The nanobody covers a largely helical patch, with its adjoining loops, on a bacterial 2-iminobutanoate/2-iminopropanoate deaminase. All structures here are computed, as is every verdict on whether a substitution strengthens, weakens or maintains binding.

Target: MRTFVTQGDGLPVWDSPISHAVVVNDICYLSGQLSIDSAGRHVPGSARQEAARAFDNLFAALAAAGFAREDLTFIDIAFIDLADLPEVNALYIALFAQGRRPARTIYQAAALPYGGRIKVMGVAIRDTAGQATTQA

Starting nanobody: EVQLVESGGGLVQTGDSLRLSCAASGSISNIYSMAWFRQAPGKQRELVARVYSTGKLHYADFAKVRFTISRDTAKQTVYLQMSSLRPEDTAVYYCAVDASLYYYWGQGTQVTVSS

Modelled complex:
Amino acid sequence: MRTFVTQGDGLPVWDSPISHAVVVNDICYLSGQLSIDSAGRHVPGSARQEAARAFDNLFAALAAAGFAREDLTFIDIAFIDLADLPEVNALYIALFAQGRRPARTIYQAAALPYGGRIKVMGVAIRDTAGQATTQA
Amino acid sequence: EVQLVESGGGLVQTGDSLRLSCAASGSISNIYSMAWFRQAPGKQRELVARVYSTGKLHYADFAKVRFTISRDTAKQTVYLQMSSLRPEDTAVYYCAVDASLYYYWGQGTQVTVSS
Repeated sequence: MRTFVTQGDGLPVWDSPISHAVVVNDICYLSGQLSIDSAGRHVPGSARQEAARAFDNLFAALAAAGFAREDLTFIDIAFIDLADLPEVNALYIALFAQGRRPARTIYQAAALPYGGRIKVMGVAIRDTAGQATTQA
Repeated sequence: EVQLVESGGGLVQTGDSLRLSCAASGSISNIYSMAWFRQAPGKQRELVARVYSTGKLHYADFAKVRFTISRDTAKQTVYLQMSSLRPEDTAVYYCAVDASLYYYWGQGTQVTVSS
């Protein structure tokens, strides 16, 4: 059964033709997030500032979907300028526990929506194998 | 800097109950969820239960029947009521708070269940 997350606390209210997240079993597919405020307006800034808001939106979508940051398995980060990678990495390192960071891809895009500098998306998986033993 | 302080752990017998609590030492803004994790010797840390800012709850399968998570938003405190404890529940129990761009961990409280 699929669950479509179109609203949630801290998430932008969209007329967009997409869900913030789609949940299938224990897998959460997240729409890409940018530096967008709760009114749906792009908030321009440095790559670090835009990345911070984009990740906060991603984490809000996770919470609305019933998932958490530690469930993130894969992260995709699109940059408008890869020269910004060091400053975004500095933020990224602080967002995830050492030794438990998700798999990640990054690349430079020709353009991003709203003229944004950073777009993030991800896939989260809850570990159903928390039933590794049923001997209780 | 904000610290999370767990309490309520200890040594108990099979079948007993315990109530764990975790309080933040300062104000935390933009909390998405509060959670309990546990780590038994030689095992990886695992989620026990989570309460979201909306009030929604999530439990690991082993915890669904015997454990209850709750919170006091006024005090930024989260509780874990554990009942019908078994030796397999022996672990260090950790509190966590997911707050926007910050993620806080407590130092842990030991729970030991003897047969």

Numbering is sequential along each chain, not by an antibody scheme. Substitutions are always in the binder, and the parent is the best design so far.

Q: What does S100T in CDR3 do?

A: It ranks far lower than the starting design, with no reliable bound structure. S100 hydrogen-bonds to target D56 and, through its backbone, to target R69. Threonine keeps the hydroxyl, so its extra methyl group may be too much for the space.

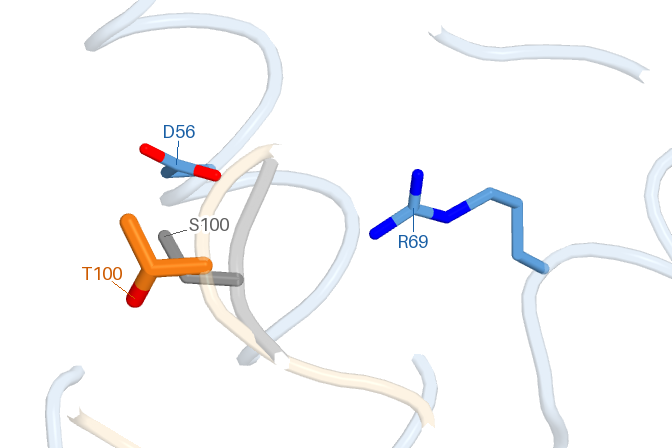
S100T beside target D56 and R69, with the old side chain gray, the new one orange and target residues blue. These views use one predicted model apiece and draw its polar contacts as dashes; the text counts only contacts that most of the models share.

Q: How do D98E and L101Y, both in CDR3, fare together?

A: The variant scores far below the parent and cannot be placed with confidence. D98 forms a salt bridge with target R69, while L101 rests against target A52, D56 and L95. Both replacements are larger, and either could disturb the fit.

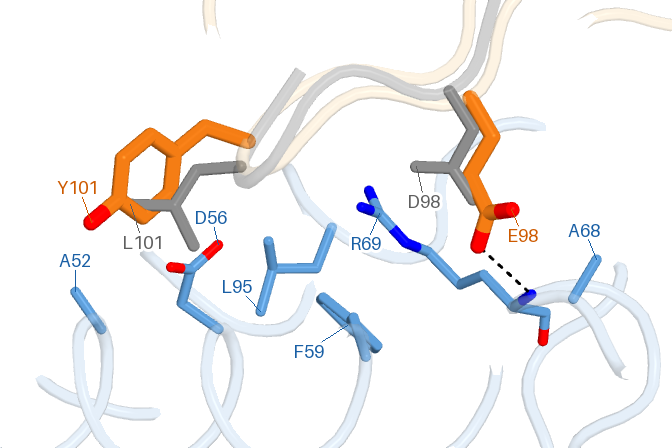
D98E and L101Y near target A52, D56, R69 and L95.

Q: And S100N?

A: It underperforms badly in silico, again leaving the complex uncertain. Asparagine can hydrogen-bond but, like threonine, is bigger than serine, which suggests little room between target D56 and R69.

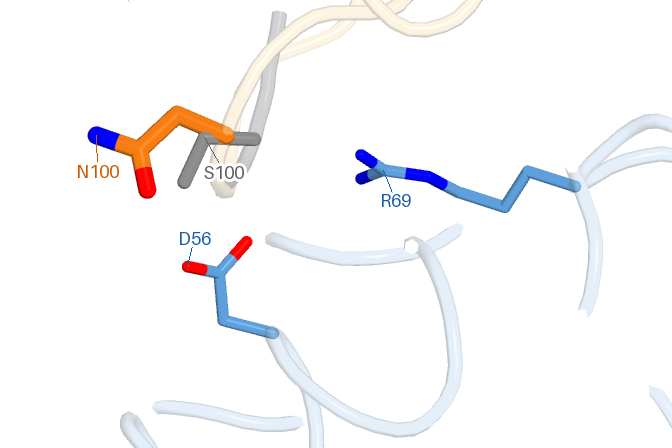
S100N with target D56 and R69.

Q: What follows from L101I?

A: The variant is predicted to bind more tightly and becomes the parent. Isoleucine keeps the contacts with target A52 and D56 but not L95. The pose shifts, and the backbones of binder I101 and Y102 both gain hydrogen bonds to target R69, while S100 loses its bond to D56. Branching nearer the backbone may help the loop present itself to R69.

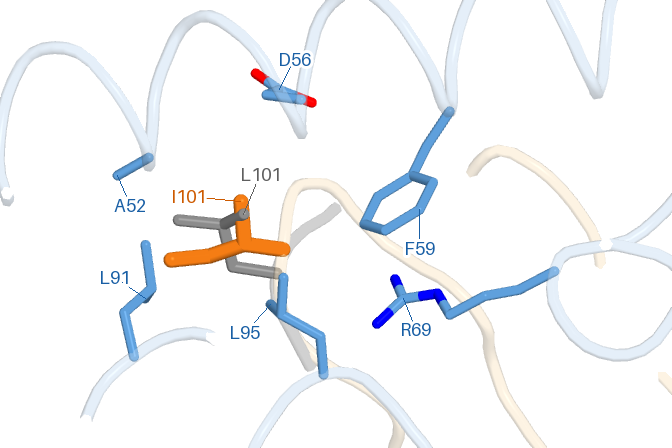
L101I among target A52, D56, R69 and L95.

Q: What about L57K in CDR2 with S100K?

A: This pair ranks far lower, and no dependable pose emerges. L57 only grazes target T133, whereas the S100 backbone bonds to target R69. A long lysine at 100 is the likelier culprit, given the earlier results there, but it is not tested alone.

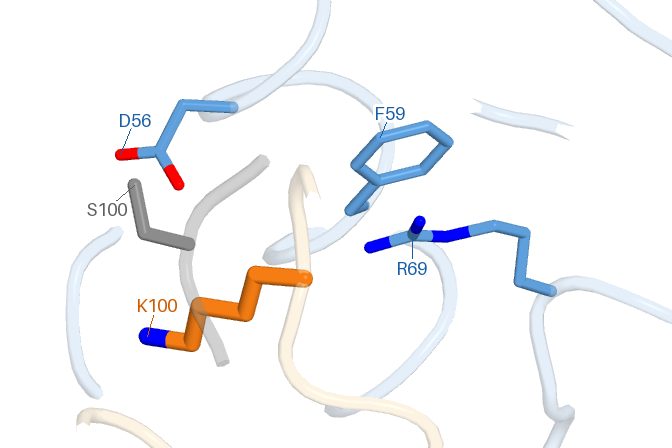
S100K near target D56, F59 and R69.

Q: How does Y103W in CDR3 compare?

A: It scores far below the parent, without a credible docked structure. Y103 lies against target R69 and E70 and hydrogen-bonds to E70. The broader tryptophan ring may not fit there.

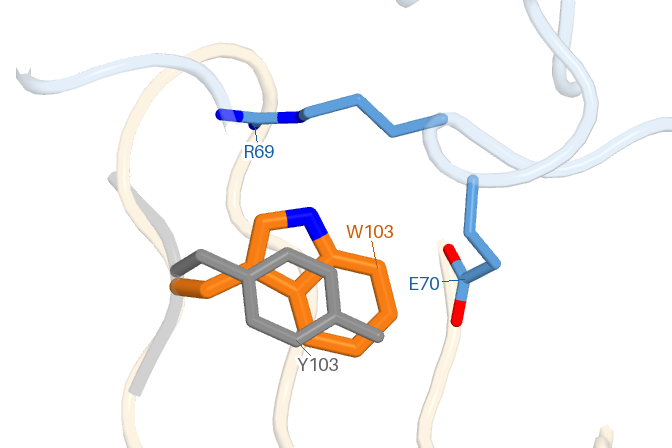
Y103W, laid onto the parent's pose, with target R69 and E70.

Q: What happens with R50Y and H58Q in CDR2?

A: They are predicted to destabilize the complex severely, and its geometry becomes uncertain. R50 contacts target A68 and pairs with E70, while H58 leans on target R126. Tyrosine cannot make that salt bridge, a plausible cost, though H58Q may contribute.

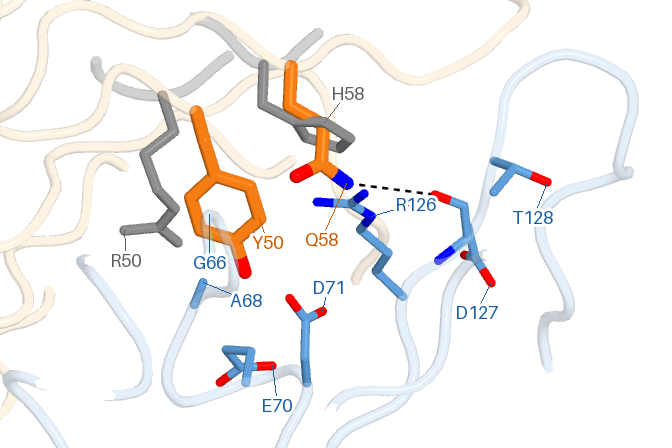
R50Y and H58Q near target A68, E70 and R126.

Q: What is the effect of Y59N in CDR2?

A: The variant ranks about level with the parent, which is retained. The pose shifts, but neither side chain makes a lasting target contact, so this position seems to contribute little.

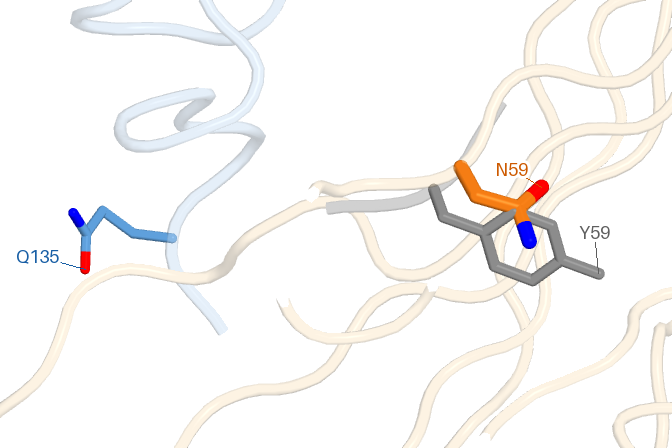
Y59N with target Q135.

Q: How does Y102H in CDR3 do alongside Y103W?

A: The combination underperforms heavily in silico and yields no trustworthy complex. In the parent, the Y102 backbone bonds to target R69, and Y103 contacts R69 and E70. Y103W alone already does this badly, so little is learned about histidine.

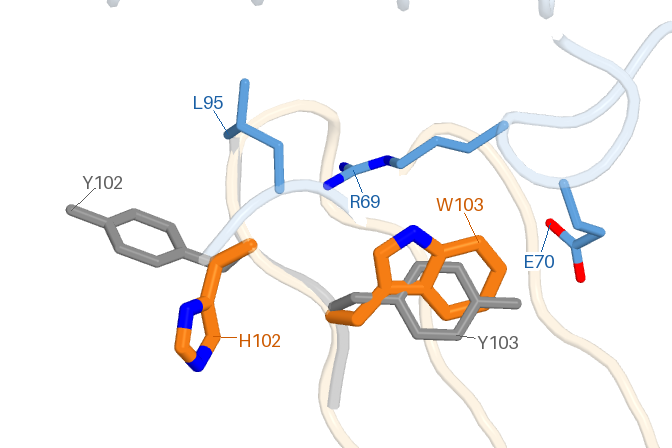
Y102H and Y103W, laid onto the parent's pose, with target R69, E70 and L95.

Q: What do S29P and Y32R in CDR1 bring?

A: This variant outperforms the parent in silico, and both substitutions carry forward. Y32 hydrogen-bonds to target D56 and its backbone. R32 makes a salt bridge with D56 instead, while still lying along target F59, A60 and A63. Binder S100 also regains its bond to D56. Arginine plausibly suits an acid next to a nonpolar patch, since it has a charged tip on a long stem. Position 29 makes no steady contact before or after, but proline could stiffen the loop, so the credit cannot be divided.

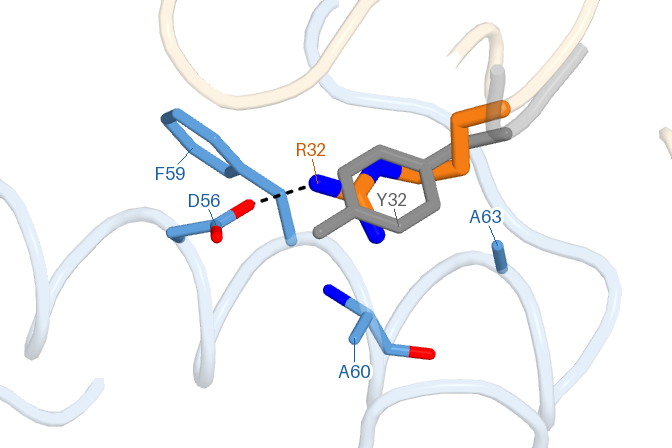
Y32R against target D56, F59, A60 and A63.

Q: Where do R32K and Y103L leave the design?

A: It ranks far lower, with no convincing binding mode. Lysine keeps the charge of R32 but lacks the flat, branched tip that pairs with target D56. Leucine cannot reproduce the hydrogen bond from Y103 to target E70. This variant alone cannot separate the two effects.

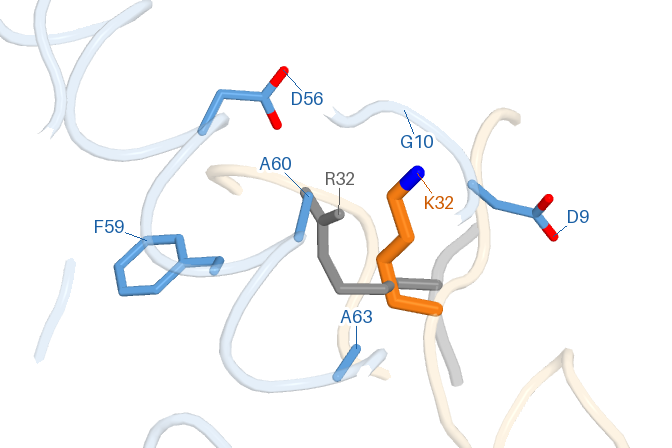
R32K near target D56, F59, A60 and A63.

Q: What of L57V with D98A?

A: Predicted binding is much weaker, and the pose is unresolved. L57 contacts target A136 at the chain's end, and D98 pairs with target R69. Removing that acid seems the greater loss, although the valine may also matter.

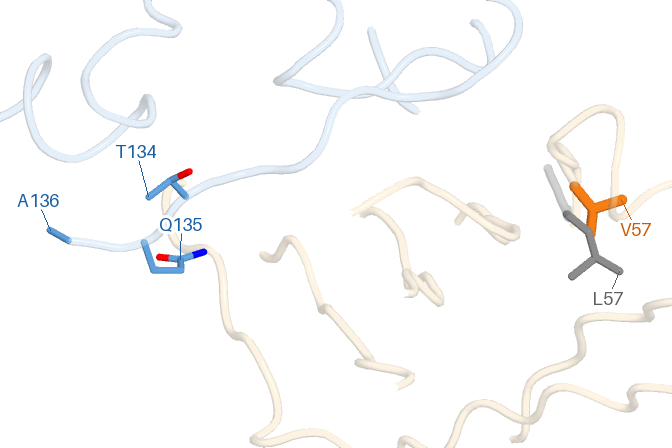
L57V near target T134, Q135 and A136.

Q: How do K56F and Y59F in CDR2 perform?

A: The variant scores below the parent. Binder K56 brushes target T134 and Q135, and binder Y59 brushes G130, whereas neither phenylalanine holds a steady contact. Such faint contacts do not readily explain the drop.

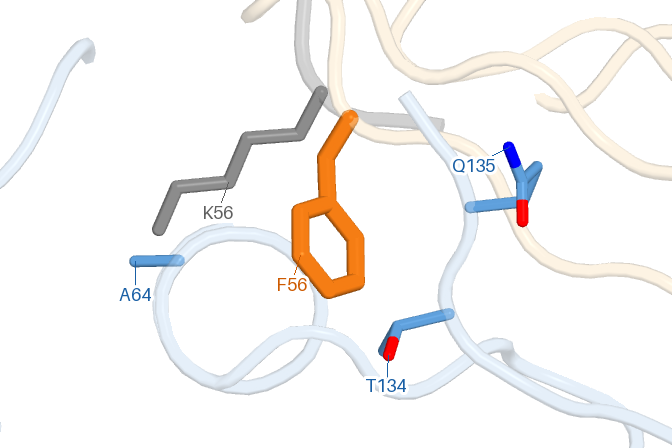
K56F with target A64, T134 and Q135.

Q: What results from H58R with Y103L?

A: The pair ranks higher and becomes the parent. The pose shifts, and R58 keeps histidine's contact with target R126 while adding a salt bridge to target D71. L103 stays against target R69 but gives up the hydrogen bond to E70, so that bond is dispensable here. The new charge pair probably drives the gain, though it is not isolated. Since leucine is tolerated, suspicion for the earlier R32K and Y103L result falls on the lysine.

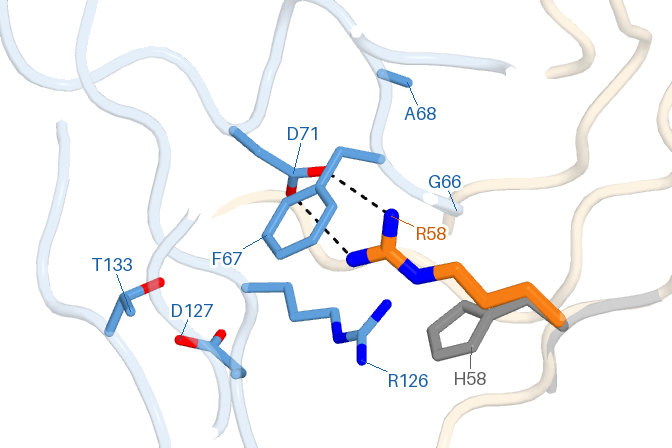
H58R near target A68, D71 and R126.

Q: How does the design respond to Y52Q in CDR2 and Y102N?

A: It underperforms by a wide margin in silico. Y52 nestles against target A63, G66 and F67 and hydrogen-bonds to the backbones of the last two, but glutamine keeps only the F67 bond. Binder R32 also loses contact with A63, while L103 picks up target F96. N102 preserves the backbone bond to target R69, which points to the lost ring at 52 as the main cause.

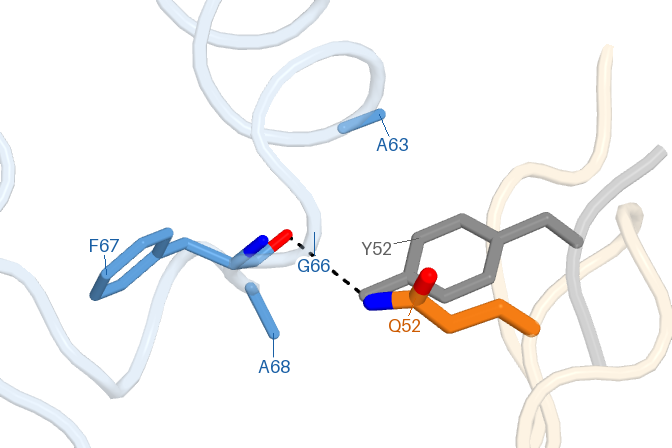
Y52Q with target A63, G66, F67 and A68.

Q: What does R58T do?

A: It is predicted to bind far more weakly. Threonine loses both the salt bridge to target D71 and the contact with R126, and merely skims target Q131, A132 and T133. This single substitution shows that position 58 matters, probably through both reach and charge.

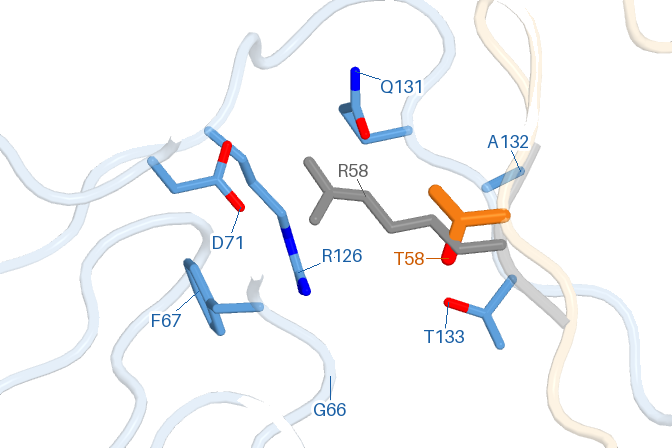
R58T near target D71, R126, Q131, A132 and T133.

Q: And I101V?

A: It scores about the same, and the parent keeps isoleucine. Valine retains the contacts with target A52 and D56 and the backbone bond to R69. It adds target F55 and L95, while binder S100 loses its bond to D56. These changes may offset each other, and both residues branch close to the backbone.

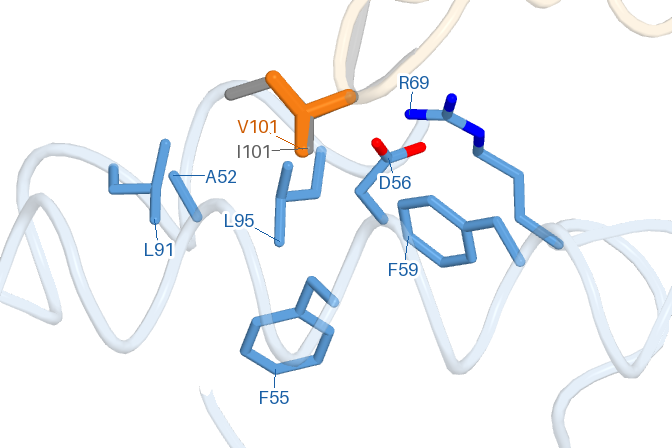
I101V among target A52, F55, D56, R69 and L95.

Q: How do R50M and Y52F compare with the parent?

A: The variant ranks lower. M50 still touches target A68 and F52 still meets target A63, G66 and F67, but the salt bridge to E70 and the hydrogen bonds to the loop backbone are gone. Binder R45 also comes near the like-charged target R100. Nonpolar contact alone appears insufficient, though the cost of each substitution is unknown.

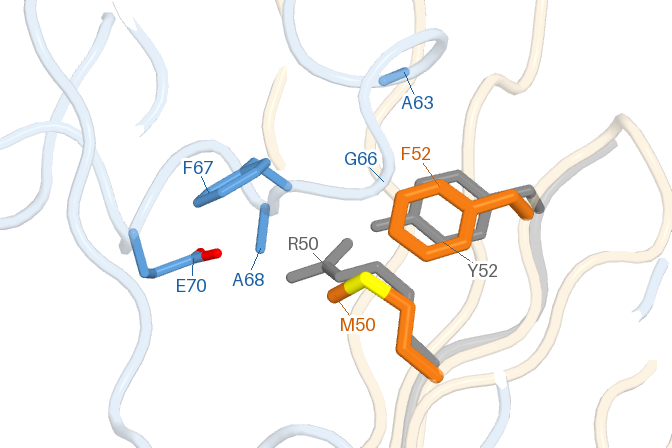
R50M and Y52F with target A63, G66, F67, A68 and E70.

The best design carries S29P, Y32R, H58R, L101I and Y103L. It ranks far higher than the starting nanobody, and its interface is predicted with confidence.

Final nanobody: EVQLVESGGGLVQTGDSLRLSCAASGSIPNIRSMAWFRQAPGKQRELVARVYSTGKLRYADFAKVRFTISRDTAKQTVYLQMSSLRPEDTAVYYCAVDASIYLYWGQGTQVTVSS

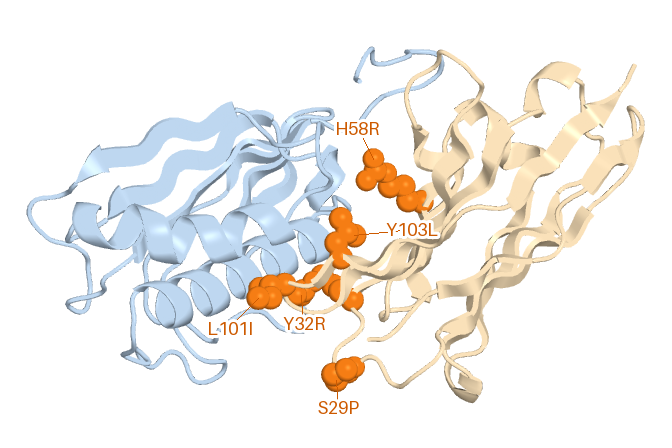
The final complex, with the target pale blue, the binder pale orange and side chains that differ from the start as orange spheres.

The predictions favor a binder that matches this surface's charges. Arginines at binder positions 32, 50 and 58 meet target D56, E70 and D71, each also lying against neighboring residues. Target R69 takes a salt bridge from binder D98 and hydrogen bonds from the backbone of positions 100 to 102.

Around these pairs, the models prefer a small serine at 100, isoleucine or valine at 101, and tyrosine at 52, whose ring and hydroxyl both engage the target's G66 and F67. Leucine or tyrosine is accommodated at 103, and framework F37 rests against target E70. Larger residues at 100, tryptophan at 103 and threonine at 58 are best avoided. On the less direct evidence of paired substitutions, so are lysine at 32 and replacements of R50, Y52 or D98.